# Designing an antibody Fv against a Vanrija tautomerase cis-CaaD-like domain-containing protein

Target sequence: MPTYVAKVPAGLLNAAQKLAMARAIAKRHVEASGTPKFMSQVLIDEDSPTALRFVGGEPVGEADPKGHIWIRADIKAGRPAEFKKNLMFNIINDVSQITGVRKEFVWVYLNDLLPDGVVEFGQVLYKGPEDQAGWIASLPEDIRAKLGK

Starting heavy (HC) and light (LC) chains, each numbered sequentially: VH: DVQLQESGPSLVKPSQTLSLTCSVTGDDIEFYNWSWIRKFPGNRLEYMGFVGVAGRTKYNPSLKSRISITRDTSKNQYYLDLNSVTTEDTATYYCANNNDFYWGQGTLVTVSA VL: DIVLTQSPATLSVTPGNSVSLSCRASQSISYSLHWYQQKSHESPRLLIKYTSQLMSGIPSRFSGSGSGTDFTLSINSVETEDFGMYFCQQSRTFIQTFGGGTKLEIK

Predicted starting complex, target first:
Amino acid sequence: MPTYVAKVPAGLLNAAQKLAMARAIAKRHVEASGTPKFMSQVLIDEDSPTALRFVGGEPVGEADPKGHIWIRADIKAGRPAEFKKNLMFNIINDVSQITGVRKEFVWVYLNDLLPDGVVEFGQVLYKGPEDQAGWIASLPEDIRAKLGK
Amino acid sequence: DVQLQESGPSLVKPSQTLSLTCSVTGDDIEFYNWSWIRKFPGNRLEYMGFVGVAGRTKYNPSLKSRISITRDTSKNQYYLDLNSVTTEDTATYYCANNNDFYWGQGTLVTVSA
Amino acid sequence: DIVLTQSPATLSVTPGNSVSLSCRASQSISYSLHWYQQKSHESPRLLIKYTSQLMSGIPSRFSGSGSGTDFTLSINSVETEDFGMYFCQQSRTFIQTFGGGTKLEIK
């Protein structure tokens, strides 16, 4: 955990920008949580060329010529409000710079998931931070190596 | 670690163009906004502008058409050109990034006859 | 332009005491306010970004608070290495602005 899905306008980003954006999102989550980097999944989900996106009934390009970015994330429940606020604003700042979309039009939604609703690496997710080491130790060796354990 | 280093002349004559280089290591300048900031005698700070993704620029209106910020991503460098300088442009010039707010060490540029 | 007004201009304090430095914006900047320390002949050192995010390597006696137009940098139990200039910076707009600074000096 976590998984981030970034919905981006068609044709806004080249491949290098998508990579930079995915790396920035993962970096900010690791910085905030200390979670091993390999636990962070980021999907850059580009709109279909024929898809339309509206805010307030108007095409988003009128509010910002580069459009509007929506980032949804499933994160482990129980993070303090200050943790979530700092994470969201750090992501917004990085994404705005990489994409050229104004900060006001980079929206970030965080969804809290209880660990018993999450399976990763074939195991139900650990509950608290004190359980992480034991959970990692029970994983296959090749996966532990990717987590730096 | 990101490091920024300013270079260029320390003395420029009035009416000439002030040209500075910022060399960046530890990050790729292609994707973030990379800024020039100056500190006047008397400790006033002025944000001059930036260059960012696709070479997009934004400049402080107080500098109007005198300023140009460009980049060379193959050298991982970006540049300041400030035209038609006067003694009022004497300042310490800093380069800085906008994602984690790293600053260079600064370079003093004096404008005098 | 968004004007940032720092007060006081100079703050004299005995080491061990606590202080608060003010930065006020002429219009709302939400949480986009950053705090720097600058000592003589050095580049500015970022202490806090986005109102309250303490940077790695900055002592925990530094903290930031506020939102909108009123922001505070707090230093609990000032130490001798804390003396110097403090600046605020806003990044809500693409063309950023800085406060005039507060000089923190020994009483």

All structures and binding changes here are computed predictions, and none has been confirmed by measurement.

## The HC loops and LC position 32

Problem: HC V53 rests against target Q17 and I98, and HC N98 makes a backbone hydrogen bond with target Q97. What do HC V53L and HC N98R do together?

Solution: They are predicted to be strongly deleterious, so the starting design stays. The mutant has no reliable pose. Both side chains grow, so crowding is plausible, but either could be responsible.

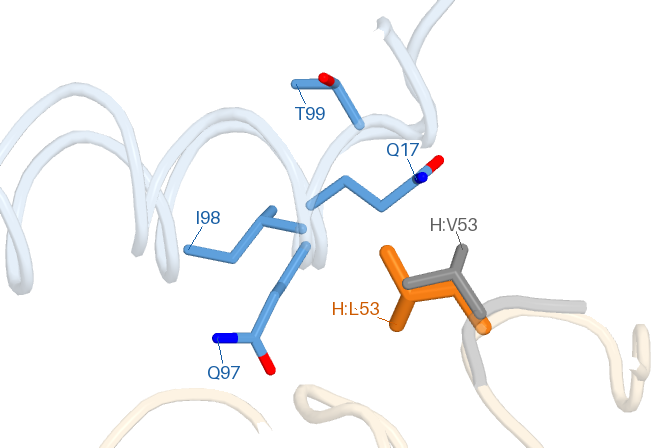
HC V53L near target Q17, Q97, I98 and T99, with the old side chain gray, the new one orange and target residues blue. Throughout, dashed lines are the polar contacts of just the one model drawn; the text goes by what most predictions agree on, which may be fewer bonds.

Problem: HC Y32 lies against target I98, HC N33 against target Q97, and LC S32 has no lasting contact. How does a mutant with HC Y32E, HC N33S and LC S32D fare?

Solution: It is expected to be a stronger binder and becomes the best design so far. HC E32 forms a salt bridge with target K27, LC D32 forms another with target K103, and HC S33 hydrogen bonds to target Q97. HC N98 trades its backbone bond to Q97 for a side-chain one, and HC N99 gains a bond to target D94. Pairing acids with lysines probably helps, though the three mutations share the credit.

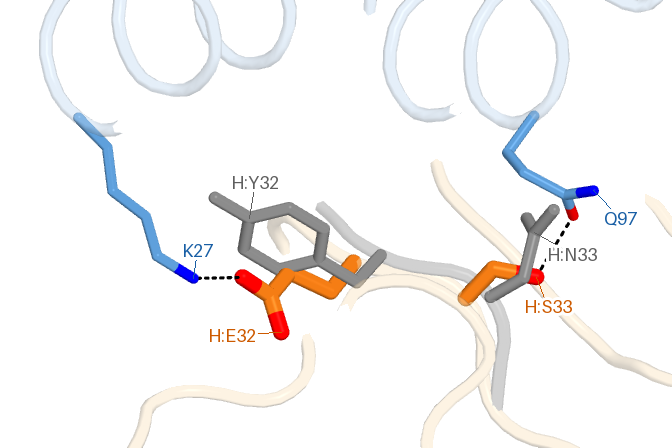
HC Y32E and HC N33S with target K27 and Q97.

Problem: HC F31 covers target L19, A20 and R23, while LC D32 pairs with target K103. What follows from HC F31V with the reversion LC D32S?

Solution: The pair is expected to hurt badly and is dropped. No dependable pose emerges. Valine offers less nonpolar surface than phenylalanine, and serine cannot form a salt bridge, so either loss may matter.

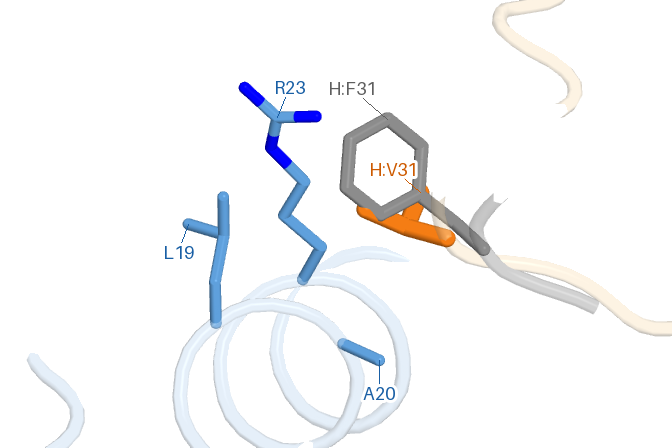
HC F31V beside target L19, A20 and R23.

Problem: HC A54 grazes target N14 and Q17, and HC R56 hydrogen bonds to the backbone of target Q97. HC D100 forms salt bridges with target K27 and R28, though it lies near the like-charged target E31. What about HC A54S, HC R56S and HC D100F?

Solution: This mutant is strongly disfavored by the calculation and set aside. Its placement is uncertain, but phenylalanine cannot pair with positive charges, and serine probably lacks arginine's reach.

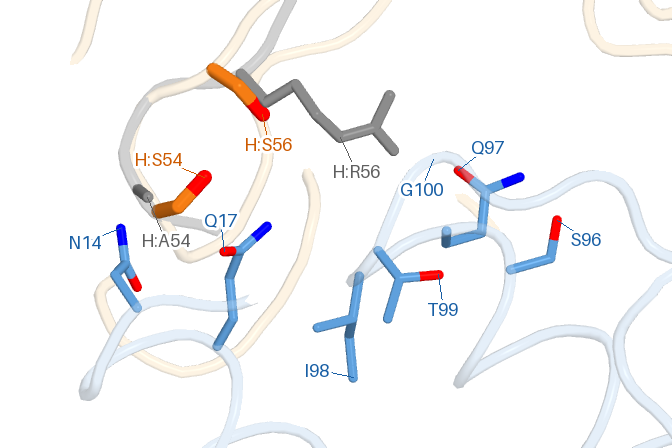
HC R56S and HC A54S near target N14, Q17, Q97, I98 and T99.

## The CDR3 loops and their surroundings

Problem: HC N99 bonds to target R28 through its backbone and also hydrogen bonds to target D94. LC Q96 just brushes target Q97. What is the effect of HC N99Q with LC Q96S?

Solution: The pair is predicted to be beneficial, and both mutations join the best design so far. HC Q99 keeps the backbone bond and settles against target D94 and Q97. LC S96 makes no lasting contact, and LC F94 loses touch with target S96. Glutamine's extra methylene may improve the fit, although the LC mutation could also contribute.

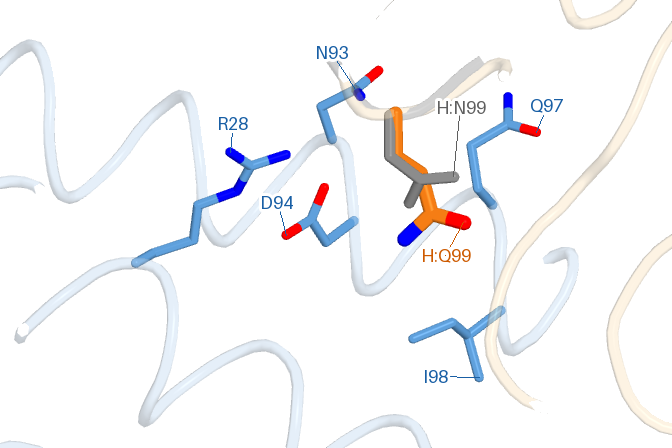
HC N99Q among target R28, N93, D94, Q97 and I98.

Problem: LC F94 leans on target G100. Does LC F94S change anything?

Solution: It is predicted to be neutral and is not kept. Serine leaves the target, and a few other contacts fade, including the hydrogen bond from HC N98 to target Q97. The ring apparently contributes little overall.

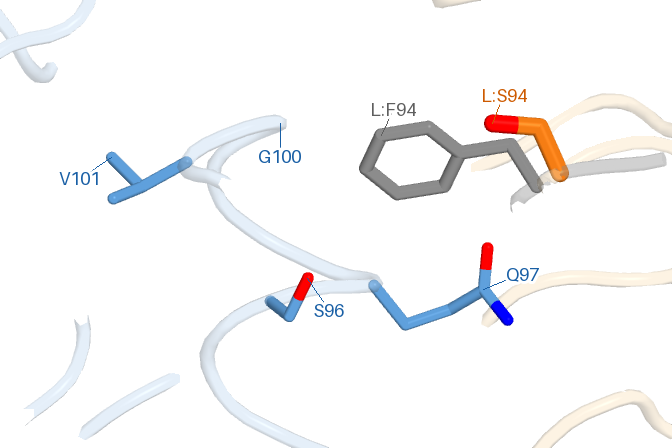
LC F94S near target S96, Q97, G100 and V101.

Problem: HC E32 pairs with target K27, whereas HC E30 and LC M55 have no persistent contacts. What comes of HC E30R, HC E32K and LC M55E?

Solution: The mutant is expected to be a far weaker binder and is discarded. It finds no convincing pose. A lysine facing target K27 would turn attraction into repulsion, a reasonable explanation that leaves the other two mutations unresolved.

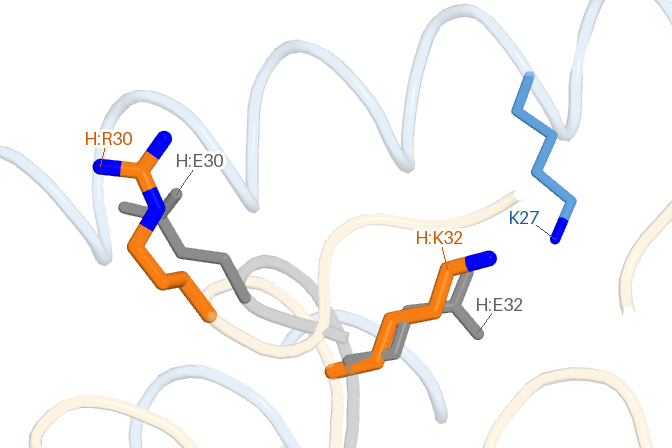
HC E32K and HC E30R with target K27.

Problem: Neither HC K58 nor LC M55 holds a steady contact with the target. How do HC K58R and LC M55E fare together?

Solution: They are predicted to be very harmful, so neither is kept. The pose is unreliable, and contacts offer no explanation. LC M55E appears in this mutant and the previous one, which makes it a suspect, but it is never tested alone.

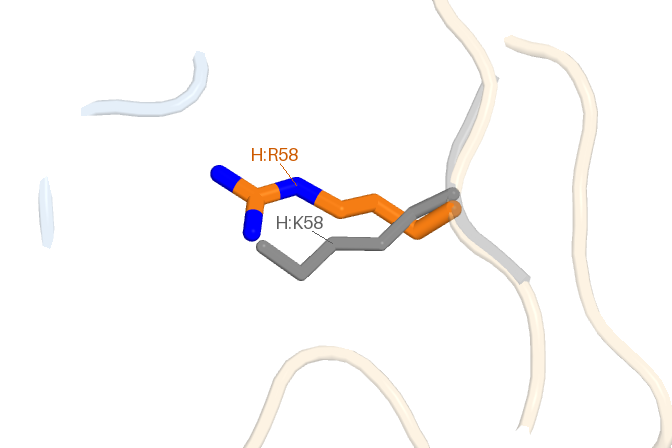
HC K58R, with no target residue close enough to draw.

Problem: HC Q99 sits against target D94 and Q97, with its backbone bonded to target R28. What does HC Q99K do?

Solution: It is expected to hurt, and glutamine stays. Lysine keeps the backbone bond and gains a salt bridge with target D94, but it also brings positive charge close to target K27 and R28. HC N98 loses its hydrogen bond to target Q97 as well. These costs seem to outweigh the new bridge: a charge must suit all its neighbors.

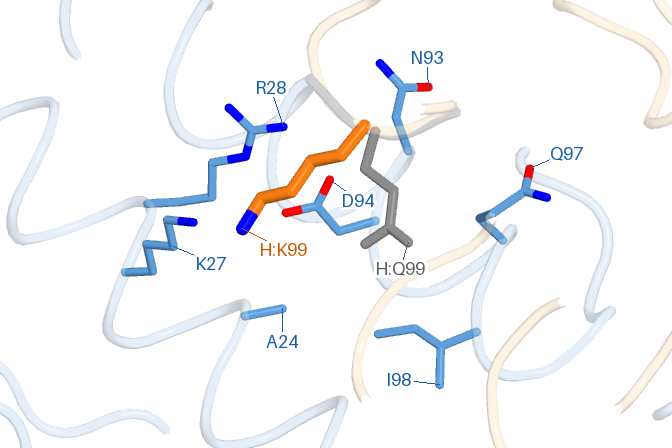
HC Q99K among target K27, R28, D94 and Q97.

Problem: HC F50 only skims target Q97, and LC F94 rests on target G100. What happens with HC F50W and LC F94R?

Solution: The pair is predicted to be harmless but no improvement, and is left out. Tryptophan still only skims Q97. Arginine hydrogen bonds to target S96 and the backbone of G100, and HC R56 gains a bond to the backbone of target I98. Meanwhile, HC N98 loses its hold on Q97 and HC Q99 its packing against target D94, so gains and losses may cancel.

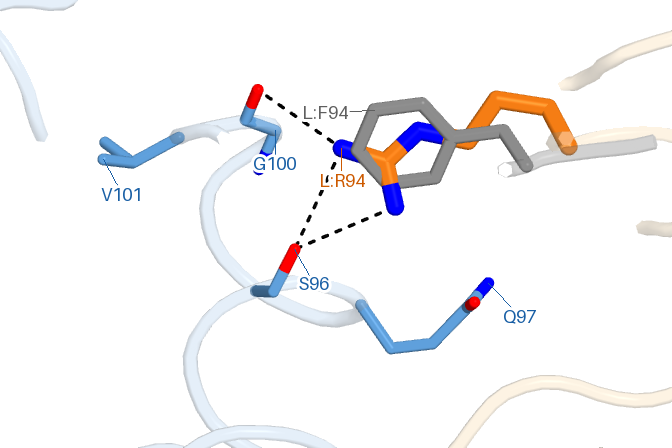
LC F94R near target S96, Q97, G100 and V101.

Problem: HC S33 hydrogen bonds to target Q97, which HC Q99 also touches, along with target D94 and R28. What of the reversion HC S33N combined with HC Q99D?

Solution: The calculation strongly disfavors this mutant, and it is dropped. No trustworthy pose results. Aspartate may be repelled by target D94, and asparagine may forfeit serine's hydrogen bond, but the effects cannot be separated.

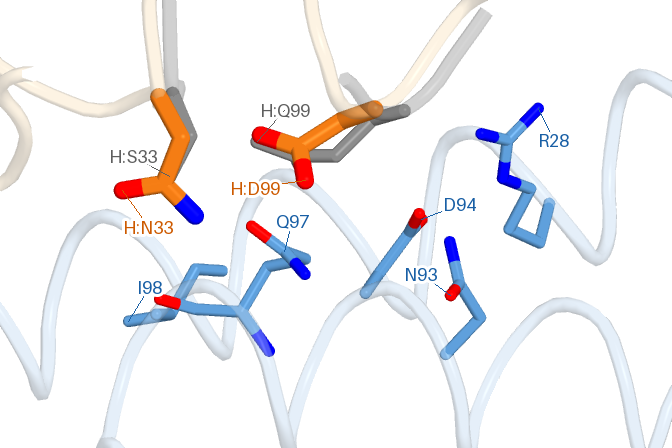
HC Q99D and HC S33N near target R28, D94 and Q97.

## The rim and the K27–R28 patch

Problem: HC K58 makes no lasting contact with the target. What does HC K58E do by itself?

Solution: It is expected to help, and this mutant becomes the best design so far. Glutamate makes no steady contact either, although LC F94 regains its packing against target S96. Direct contacts do not explain the gain. Longer-range attraction to this lysine- and arginine-rich face is one possibility.

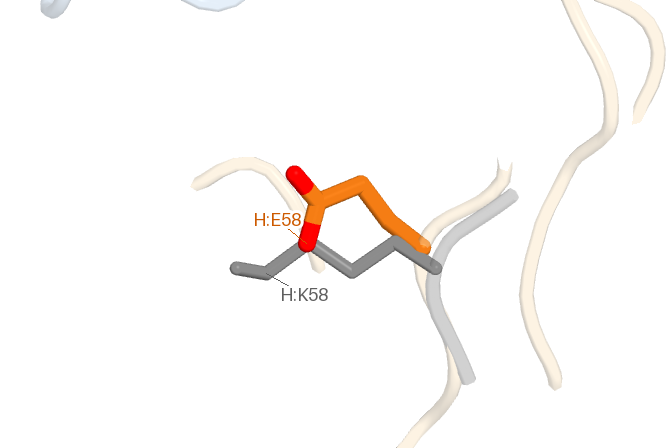
HC K58E, with no target residue near enough to show.

Problem: HC F31 lies on target L19, A20 and R23, HC A54 grazes target N14 and Q17, and LC S52 hydrogen bonds to target E82. How do HC F31W, HC A54L and LC S52K turn out?

Solution: Together they are predicted to be highly deleterious, and none is kept. Tryptophan adds contact with target A16, and leucine meets target N14 and A16. However, LC K52 loses the bond to E82 and sits near the like-charged target K85. HC S33 also lets go of target Q97, and LC F94 of target S96. Repulsion, or a shift forced by the added bulk, could outweigh the extra packing.

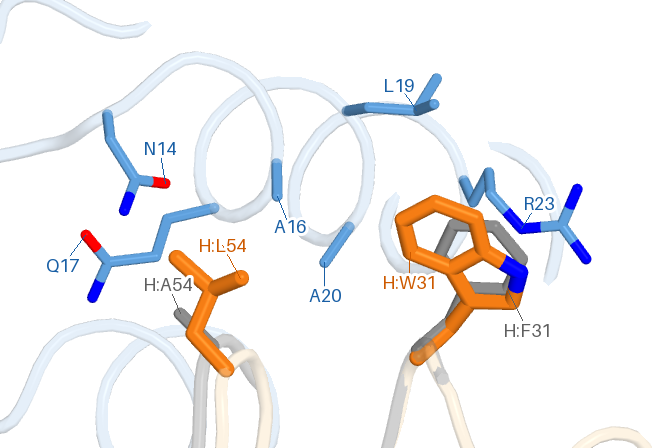
HC F31W and HC A54L beside target N14, A16, L19, A20 and R23.

Problem: HC D100 bridges to target K27 and R28 but lies near the acidic target E31. What is the net effect of HC D100G?

Solution: The mutant is expected to be a weaker binder, so aspartate stays. Both salt bridges vanish, and neighboring HC Q99 loses its backbone bond to R28 and its packing against target D94. New contacts from HC F50 and LC Q53 do not compensate. The bridges seem worth more than relief from E31, and glycine may also loosen the loop.

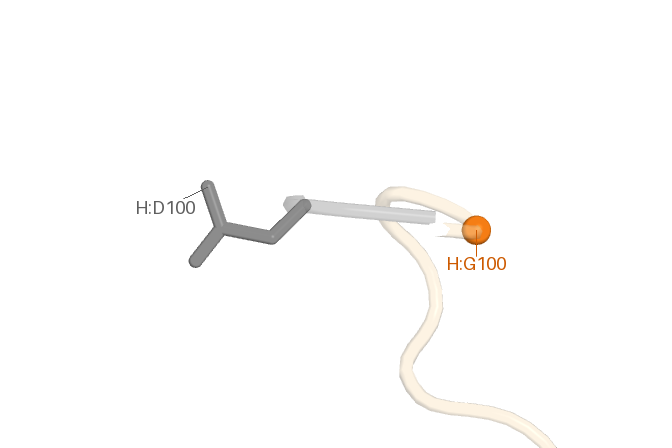
HC D100G, with no target residue within drawing range.

## The whole interface

The best design overall carries HC Y32E, HC N33S, HC K58E, HC N99Q, LC S32D and LC Q96S. It is expected to be a far stronger binder than the starting design, with moderate confidence in the modelled interface.

Its sequence: VH: DVQLQESGPSLVKPSQTLSLTCSVTGDDIEFESWSWIRKFPGNRLEYMGFVGVAGRTEYNPSLKSRISITRDTSKNQYYLDLNSVTTEDTATYYCANNQDFYWGQGTLVTVSA VL: DIVLTQSPATLSVTPGNSVSLSCRASQSISYDLHWYQQKSHESPRLLIKYTSQLMSGIPSRFSGSGSGTDFTLSINSVETEDFGMYFCQQSRTFISTFGGGTKLEIK

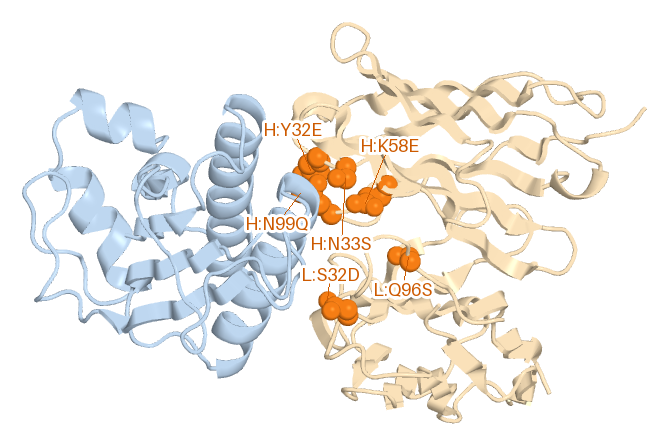
The final complex, with the target pale blue, the binder pale orange and side chains that differ from the start as orange spheres.

The predictions favor acids facing the target's positive charges: HC D100 at K27 and R28, HC E32 at K27, and LC D32 at K103. Only D100 is tested alone. Glutamate is also preferred to lysine at HC position 58, just outside the contact surface.

Around target D94 and Q97, the favored design uses neutral polar side chains at HC S33, N98 and Q99, with HC R56 reaching the target's backbone. Nonpolar HC F31 and V53 cover the target helix around A20. LC Y31, Y50, S52 and Q53 meet the helix from target E82 to N93, and LC R92 pairs with target E104, though these roles rest mostly on modelled contacts. LC position 94 tolerates quite different side chains.

The predictions argue against adding positive charge near target K27 and R28 or removing the acid at HC position 100. With less certainty, since these mutations come in groups, they also discourage lysine near target K85, aspartate beside target D94, resizing HC F31 or V53, and LC M55E.